# Engineering an antibody Fv against tail completion protein gp17

The target was tail completion protein gp17 from Wohlfahrtiimonas chitiniclastica, or possibly one domain of it. Its site combined helices, strands and loops, with charged side chains among hydrophobic ones.

Target sequence: MNQLIFNLFYQDDELKKLLTHKGMPQIFSGGLAPLDGALPYVTWQIISKVPTQTMGNQTKNNRSRIQFDIYSSDERQALQIQKLFNQRLERIGYVLRSAGPMREPETKHYRISQDVSFITGDLYE

Starting Fv: VH: QVQLVQSGAEVKKPGASVKVSCKAFGYTSTDPLTHWVRQAPGQGLEWVGWIDLDDGPTRYAQKFQGRVTMTRDTSISTAYMELSRLRSDDTAVYYCARIESPLVVAFSSWGQGTMVTVSS VL: DIQMTQSPSSVSASVGDRVTIACQASQYINSDLNWYQQRPGKAPQLLIYKASSLQSGVPSRFSGSGSGTDFTLTINSLQPEDFATYYCQQALVLPPTFGGGTKLEIK

Here is the predicted structure of the unmutated complex.
């Protein structure tokens, strides 16, 4: 999963420019976040895996529902990252729902939350 | 690997509709999206849209919005593309195609094509 | 939509020659460019994805290069079976858009 997310989204030159801090990718699994508070960053979390068994006898596909959260101190930047992510996503999947930008009351960071669906393959059976 | 087999050639009059089928045989791909791409005689390739064979969502190119309808029958592993209000410039070979892997965003599987001729 | 411009529209070459086909995008597409071969009366077949990655089963005489807006397909040591039309296609955004094609004729 981490390699797939990396190859699909971080390897995009525009997203890489926005999501690199001190040479490090700012895309994290689960509830992780940069320890130094660097912004922007994105988190991803698998919500569900649904096997697709619609065709053939050999290959078992997984369709994953994944929550992406986009964090930025700048609302326009959060929307820019969302737009780029969605444009890349729609080649292989689609957005199920989207919420935000919401301003977090404690940190005053902007957050966009999206549930997406795409085929992730049979990596985790 | 997956084999995509399309319905046979069709001749239609302007104003009619055509429905082309694409049946998947054998080993399924990891991507359930079936794309449709057309090619007018002596011309290049033009994307029409895609359908998700599992859940049924669709996406159409703007040019075809309102004239194309994509459907599926999961019991026979078949996608359909219906184009209505046909014009002579809809004369083309219509291909179905698939992206075989989310790591390779490219059409790696193609049907043999269906010639649709629109003439008065 | 992203416009894809191919050149030349046709080329004649001899067996053993090196042939280069150019493709230009109307805007930046990273390396999200694919190349297809289409033989007469047949469906297109994928040759190269992500500008330079060879599809499984494609001979090593085919290669791709470029990034951003300018891309090339190169065939080293042209063979008789390479007679076909070649298309580039941007894979950055929907709709995926194709170049106008380059017809390769073998002398």
């Amino acid at each position: 999963m981490n390699q797939l997310i990396f190859n699909l989204f971080y390897q995009d030159d525009e997203l890489k420019k926005l999501l690199t801090h001190k040479g490090m990718p700012q895309i994290f699994s689960g509830g992780l976040a940069p320890l130094d508070g660097a912004l922007p960053y994105v988190t991803w979390q698998i919500i569900s895996k649904v096997p697709t068994q619609t065709m053939g006898n050999q290959t078992k596909n997984n369709r994953s529902r994944i929550q992406f959260d986009i964090y930025s101190s700048d609302e326009r930047q959060a929307l820019q990252i969302q737009k780029l992510f969605n444009q890349r996503l729609e080649r292989i999947g689609y957005v199920l729902r989207s919420a935000g930008p919401m301003r977090e009351p404690e940190t005053k960071h902007y957050r966009i939350s999206q549930d997406v669906s795409f085929i992730t393959g049979d990596l985790y059976e | 690997q997956v084999q995509l087999v399309q319905s046979g050639a069709e001749v239609k009059k302007p104003g009619a509709s055509v429905k082309v089928s694409c049946k998947a045989f054998g080993y399924t791909s990891t991507d359930p999206l079936t794309h449709w791409v057309r090619q007018a005689p002596g011309q290049g390739l033009e994307w029409v849209g895609w359908i998700d064979l599992d859940d049924g969502p669709t996406r159409y190119a703007q040019k075809f919005q309102g004239r194309v309808t994509m459907t599926r029958d999961t019991s026979i592993s078949t996608a359909y593309m219906e184009l209505s209000r046909l014009r002579s410039d809809d004369t083309a070979v219509y291909y179905c195609a698939r992206i075989e892997s989310p790591l390779v965003v490219a059409f790696s599987s193609w049907g043999q094509g269906t010639m649709v001729t629109v003439s008065s | 939509d992203i416009q894809m411009t191919q050149s030349p529209s046709s080329v004649s070459a001899s067996v053993g020659d090196r042939v280069t086909i150019a493709c230009q995008a109307s805007q930046y597409i990273n390396s999200d460019l694919n190349w297809y071969q289409q033989r007469p009366g047949k469906a297109p077949q994928l040759l190269i994805y992500k500008a330079s990655s060879l599809q499984s089963g494609v001979p090593s005489r085919f290669s791709g290069s470029g990034s951003g807006t300018d891309f090339t397909l190169t065939i080293n040591s042209l063979q008789p079976e390479d007679f076909a039309t070649y298309y580039c296609q941007q894979a950055l955004v929907l709709p995926p858009t194709f170049g106008g094609g380059t017809k390769l004729e073998i002398k």

Numbering is sequential along each chain. Antibody residues are marked VH or VL, and all others belong to the target. Every structure and effect described here was predicted by computation, not measured.

In the starting design, the first baseline, VH lay against target Arg63, Ile92, Tyr94 and Ile119, while VL met Asp12, Asp13, Gln87 and Arg88. Both chains reached Glu90 and Arg91.

## Mutant 1: VL V93T

VL V93T, in CDR-L3, was predicted to be tolerated, with little change either way. Valine had rested against target Gln87, which the similarly shaped but more polar threonine only grazed. Elsewhere, VH Asp54 gained a salt bridge to Arg63, and VH Pro102 exchanged contact with Leu4 for Ile92. The baseline kept valine.

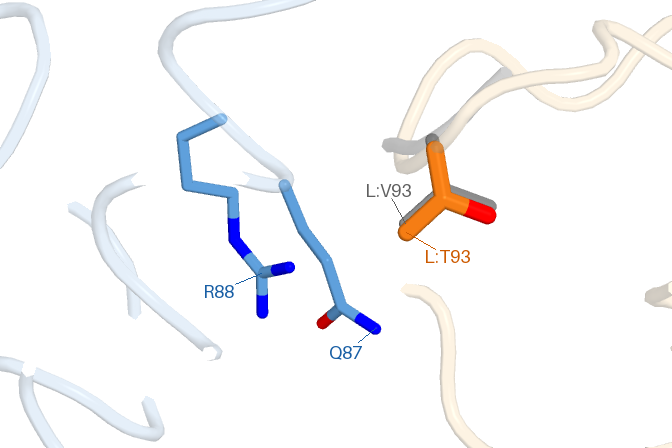
VL V93T near target Gln87 and Arg88, with the old side chain gray, the new one orange and target residues blue. The close-ups each come from a single predicted structure, whose polar contacts are dashed; the description keeps to bonds found in a majority of the models.

## Mutant 2: VH P57I

The CDR-H2 edit VH P57I was predicted to be severely damaging. Proline had packed against target Tyr94, but the mutant could not be placed reliably, leaving its contacts unknown. Isoleucine may have fitted this part of the loop poorly, and it was not kept.

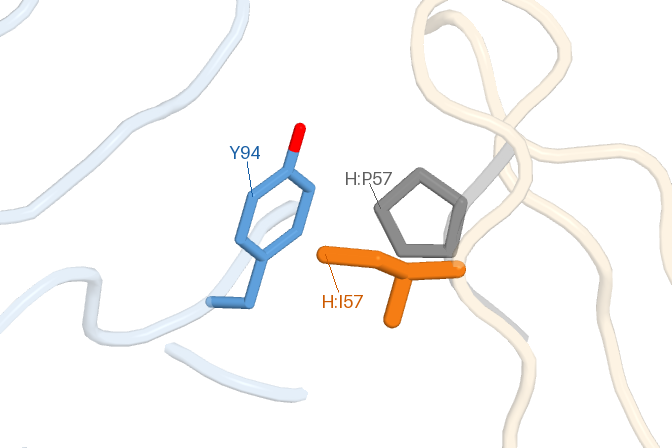
VH P57I overlaid on the baseline pose, beside target Tyr94.

## Mutant 3: VH R59N

For VH R59N, also in CDR-H2, the predicted effect was highly damaging. Arginine had formed a salt bridge with target Glu90, and no dependable complex emerged with asparagine. Being shorter and uncharged, asparagine presumably could not replace that pairing. Arginine stayed.

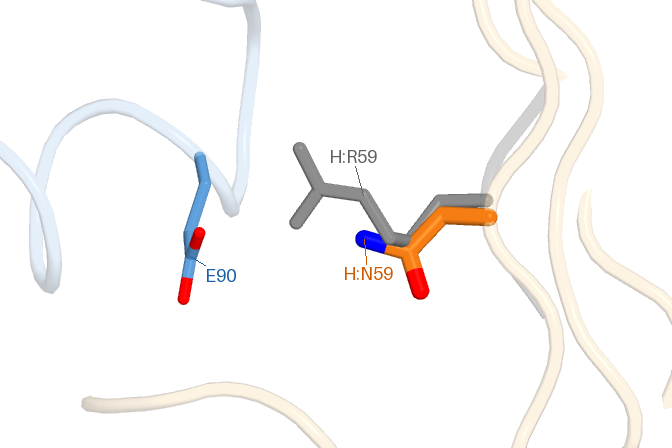
VH R59N overlaid on the baseline pose, beside target Glu90.

## Mutant 4: VH I99Y

In CDR-H3, VH I99Y was predicted to be advantageous and became the baseline. Isoleucine had brushed target Arg91, and tyrosine lightly touched both Arg91 and Ile92.

More changed elsewhere. VH Trp50 gained a hydrogen bond to the Glu90 backbone, while Arg63 acquired a salt bridge with VH Asp54 and packing from VH Asp55. VL Asp32 lost its salt bridge to Arg91 but also escaped the like charge of Asp12. The larger ring may thus have helped by adjusting how the whole Fv sat.

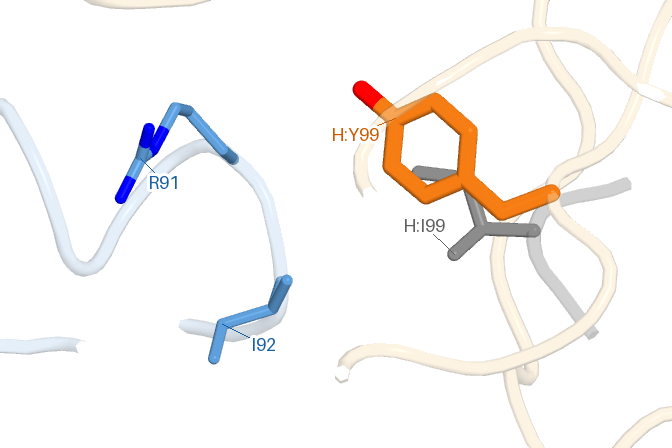
VH I99Y beside target Arg91 and Ile92.

## Mutant 5: VL L33V

VL L33V, in CDR-L1, was advantageous in the prediction and was carried forward. Neither leucine nor valine made lasting contact with the target, although VH Thr28 gained a hydrogen bond to the Met55 backbone. Local contacts did not explain the benefit, which may have come from altered packing within the Fv.

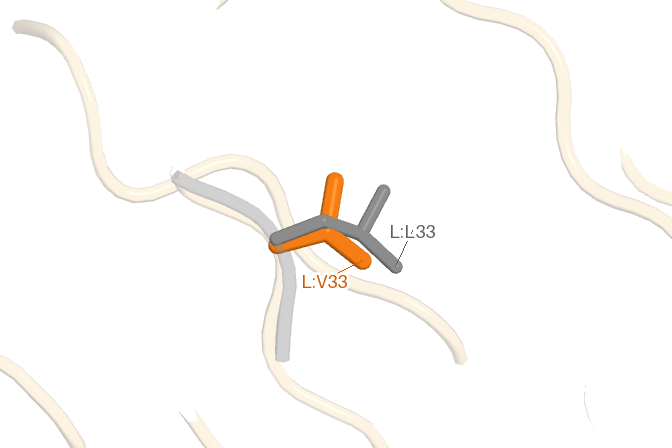
VL L33V, with no target residue near enough to be drawn.

## Mutant 6: VL L92Y

A damaging effect was predicted for VL L92Y, in CDR-L3. Leucine had lain against target Arg88. Tyrosine preserved that contact, hydrogen-bonded to Arg88 through its own backbone, and added packing and a hydrogen bond with Asp12.

Across the interface, however, VH Ala24 lost contact with Met55, and VH Asp54 lost a hydrogen bond to Thr52. Accommodating the ring may have cost more than its local interactions returned, and leucine was retained.

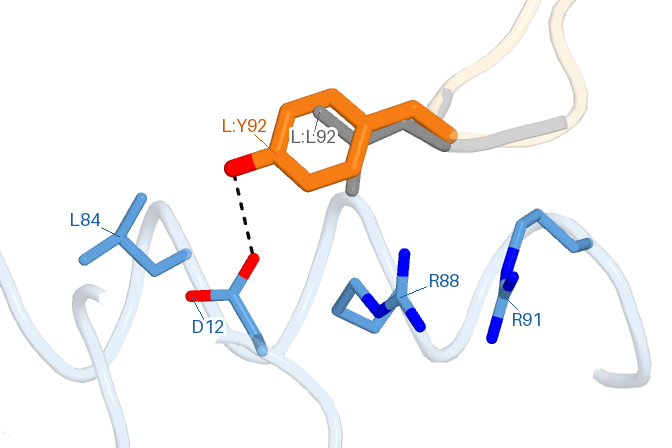
VL L92Y among target Asp12, Leu84, Arg88 and Arg91.

## Mutant 7: VL D32S

The CDR-L1 edit VL D32S was predicted to be severely damaging and was dropped. In the baseline, aspartate only skimmed target Gln11 and Arg91, yet the serine mutant had no reliable placement. Such faint contacts did not explain so large a loss. The negative charge may have mattered at longer range, or supported the loop's shape.

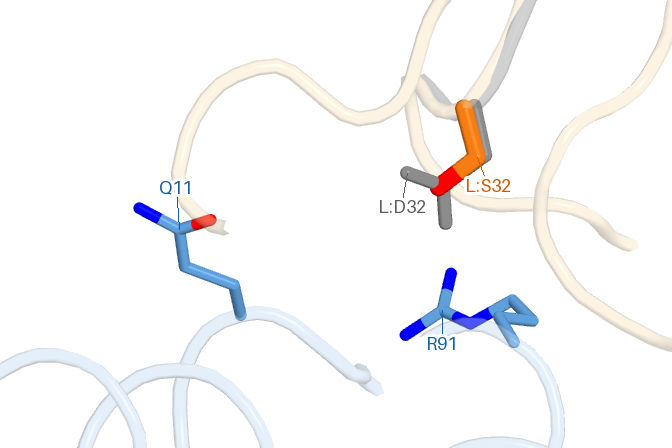
VL D32S overlaid on the baseline pose, near target Gln11 and Arg91.

## Mutant 8: VH L103F

VH L103F, in CDR-H3, was damaging according to the prediction. Leucine and phenylalanine both packed against target Gln3 and Leu4, so the contacts offered no clear cause. A flat, rigid ring perhaps matched this helical surface less well. The baseline kept leucine.

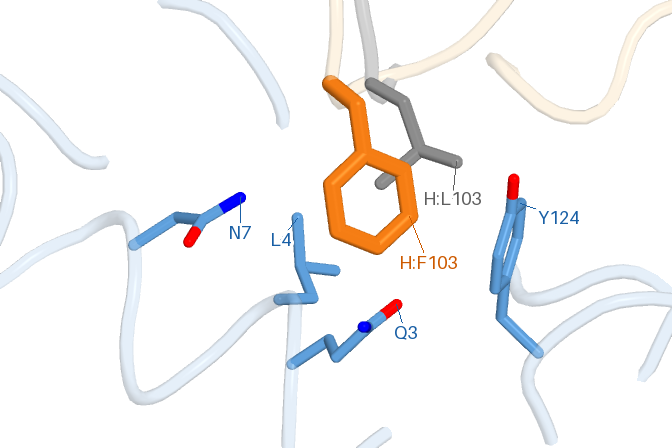
VH L103F with target Gln3, Leu4, Asn7 and Tyr124.

## Mutant 9: VH P57L

The predicted effect of VH P57L, in CDR-H2, was highly damaging. Proline had sat against target Tyr94, whereas leucine, like isoleucine, yielded no trustworthy complex. This suggested that branched aliphatic side chains suited the position poorly, at least in these baselines. Proline remained.

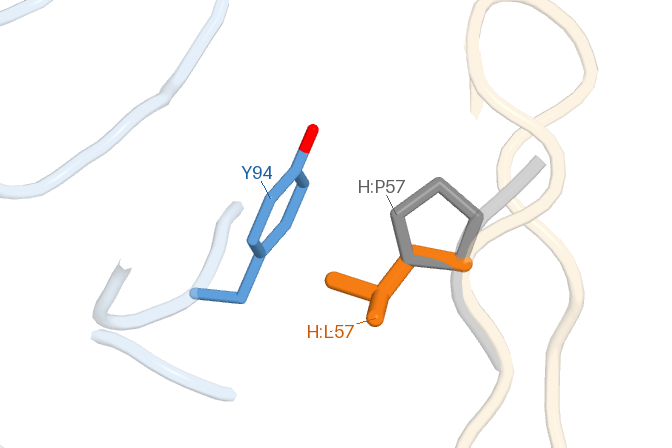
VH P57L overlaid on the baseline pose, beside target Tyr94.

## Mutant 10: VL A91D

In CDR-L3, VL A91D was predicted to be damaging and was set aside. Both residues hydrogen-bonded to target Arg91 through their own backbone, and aspartate formed no salt bridge despite its complementary charge. Meanwhile, VH Ala24 and VH Thr28 lost their contacts with Met55, as did VH Asp54 with Thr52. A carboxylate is costly to remove from water, and here it may have found too little compensation.

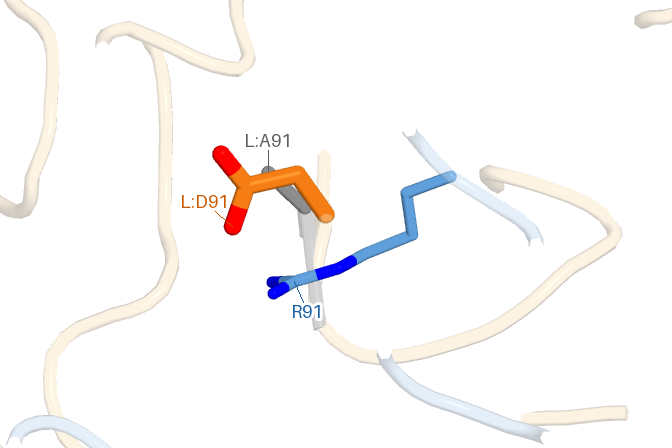
VL A91D beside target Arg91.

## Mutant 11: VL P96F

VL P96F, also in CDR-L3, was predicted to be advantageous and joined the baseline. Proline had made no persistent target contact, but phenylalanine reached Arg91 and packed against it. VH Tyr99 also gained a hydrogen bond to the Arg91 backbone, while VH Thr28 lost its bond to Met55. Aromatic rings pack well against arginine, so a closer enclosure of Arg91 was a plausible cause.

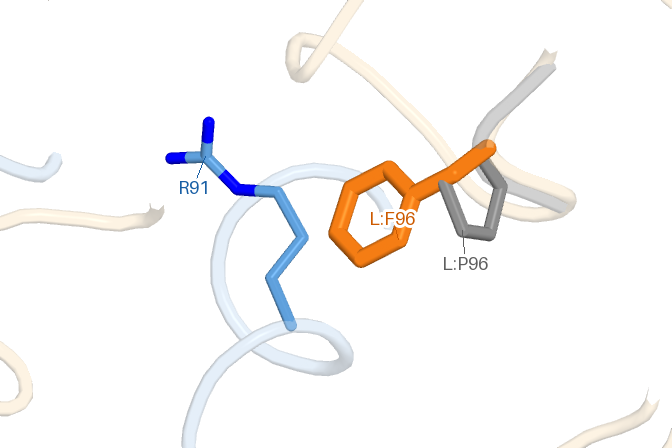
VL P96F beside target Arg91.

## Mutant 12: VH Y27F

The CDR-H1 edit VH Y27F was predicted to be neutral. Tyrosine had only grazed target Thr54 and Met55, whereas phenylalanine, lacking the hydroxyl, settled against both and against Gly56. Closer packing on this loop brought no evident benefit, and the baseline was unchanged.

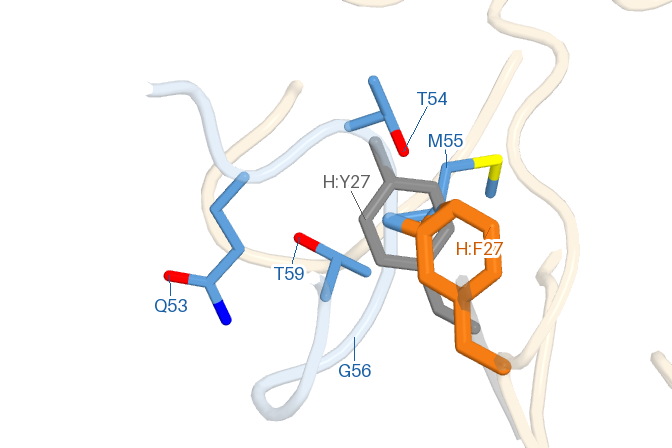
VH Y27F near target Gln53, Thr54, Met55, Gly56 and Thr59.

## Mutant 13: VH T30H

VH T30H, in the same CDR, was tolerated without predicted gain. Threonine's slight contacts with target Asn61 and Ile119 gave way to histidine packing against Tyr124. The exchange appeared roughly even, and threonine stayed.

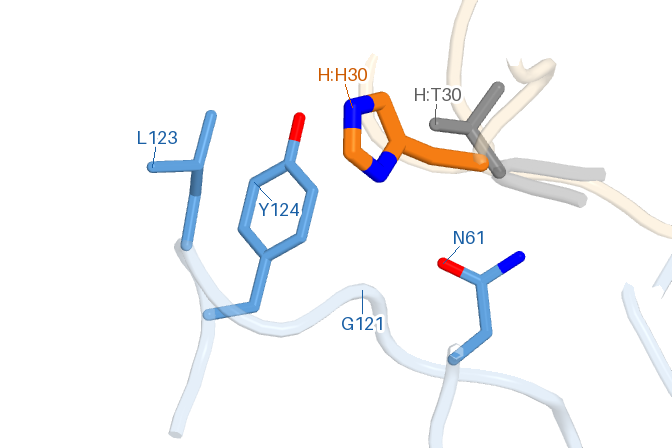
VH T30H near target Asn61, Gly121, Leu123 and Tyr124.

## Mutant 14: VH P57Y

In CDR-H2, VH P57Y was predicted to be tolerated, about matching the baseline without replacing it. Tyrosine maintained proline's packing against target Tyr94, although VH Asp55 no longer packed against Arg63.

Proline was therefore not indispensable. A ring may meet Tyr94 better than a branched chain does, but the baseline had also changed since isoleucine and leucine were tried and may have become more forgiving.

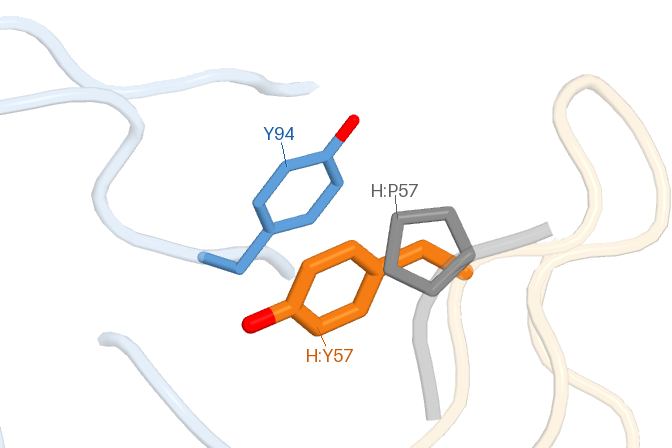
VH P57Y beside target Tyr94.

## Mutant 15: VL V93T

VL V93T, repeated on the current baseline, was again predicted to be neutral and was not adopted. This time both valine and threonine packed against target Gln87, suggesting that this CDR-L3 position accepted a small branched side chain of either polarity.

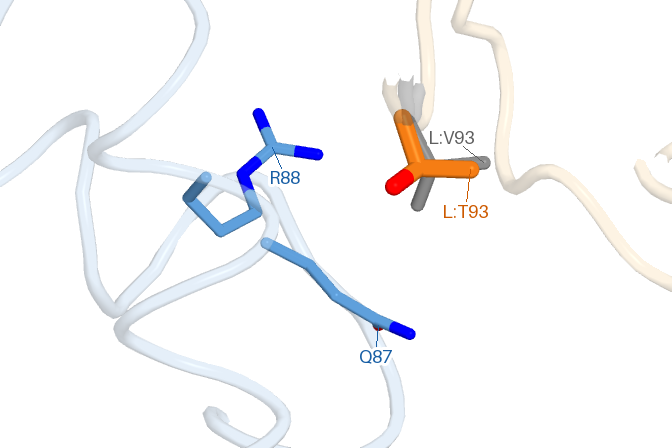
VL V93T near target Gln87 and Arg88.

## Mutant 16: VH D55Y

The CDR-H2 edit VH D55Y was predicted to be tolerated, with little net effect. Aspartate had packed against target Arg63 and Tyr94, forming a salt bridge with the former and a hydrogen bond with the latter. Tyrosine kept only the Arg63 packing, and VH Asp54 lost its own packing there.

In apparent compensation, VH Trp50 and VH Asp52 closed against Tyr94, with VH Asp52 supplying a hydrogen bond. The baseline kept aspartate.

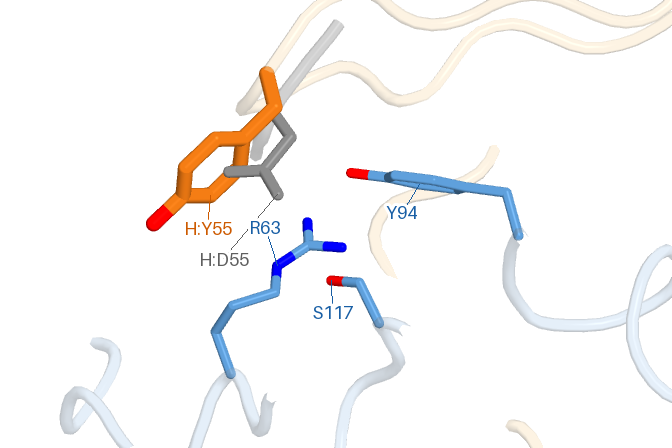
VH D55Y with target Arg63, Tyr94 and Ser117.

## The final design

The best design combined VH I99Y, VL L33V and VL P96F. It was predicted to be far better than the start, with a confidently modelled interface.

Final Fv: VH: QVQLVQSGAEVKKPGASVKVSCKAFGYTSTDPLTHWVRQAPGQGLEWVGWIDLDDGPTRYAQKFQGRVTMTRDTSISTAYMELSRLRSDDTAVYYCARYESPLVVAFSSWGQGTMVTVSS VL: DIQMTQSPSSVSASVGDRVTIACQASQYINSDVNWYQQRPGKAPQLLIYKASSLQSGVPSRFSGSGSGTDFTLTINSLQPEDFATYYCQQALVLPFTFGGGTKLEIK

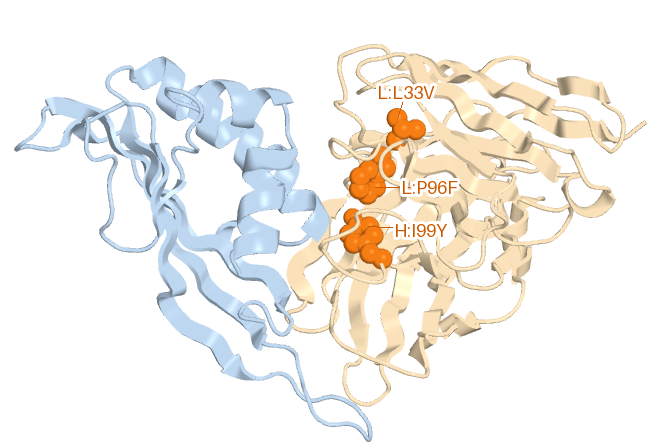
The final complex, with the target pale blue, the Fv pale orange and side chains that differ from the start as orange spheres.

## What the target wants from a binder

The predictions favored surrounding target Arg91 with aromatic side chains at VH 99 and VL 96, alongside VH Val105, VL Leu94 and the backbone of VL Ala91. Away from direct contact, they preferred valine to leucine at VL 33.

The favored polar framework paired VH Arg59 with Glu90, the CDR-H2 aspartates with Arg63, and VL Tyr28 and VL Asn30 with the Asp12–Asp13 loop. Aspartate was strongly preferred to serine at VL 32, whereas VH Asp55 was replaceable. Proline, or tyrosine in the last baseline, suited VH 57 against Tyr94. VH 27, VH 30 and VL 93 accepted the alternatives tried.

The predictions argued against removing the charge at VH 59, adding aspartate at VL 91, placing isoleucine or leucine at VH 57, or enlarging the leucines at VL 92 and VH 103 into aromatics. Added bulk was favored beside Arg91, where the original side chains had made little or no contact.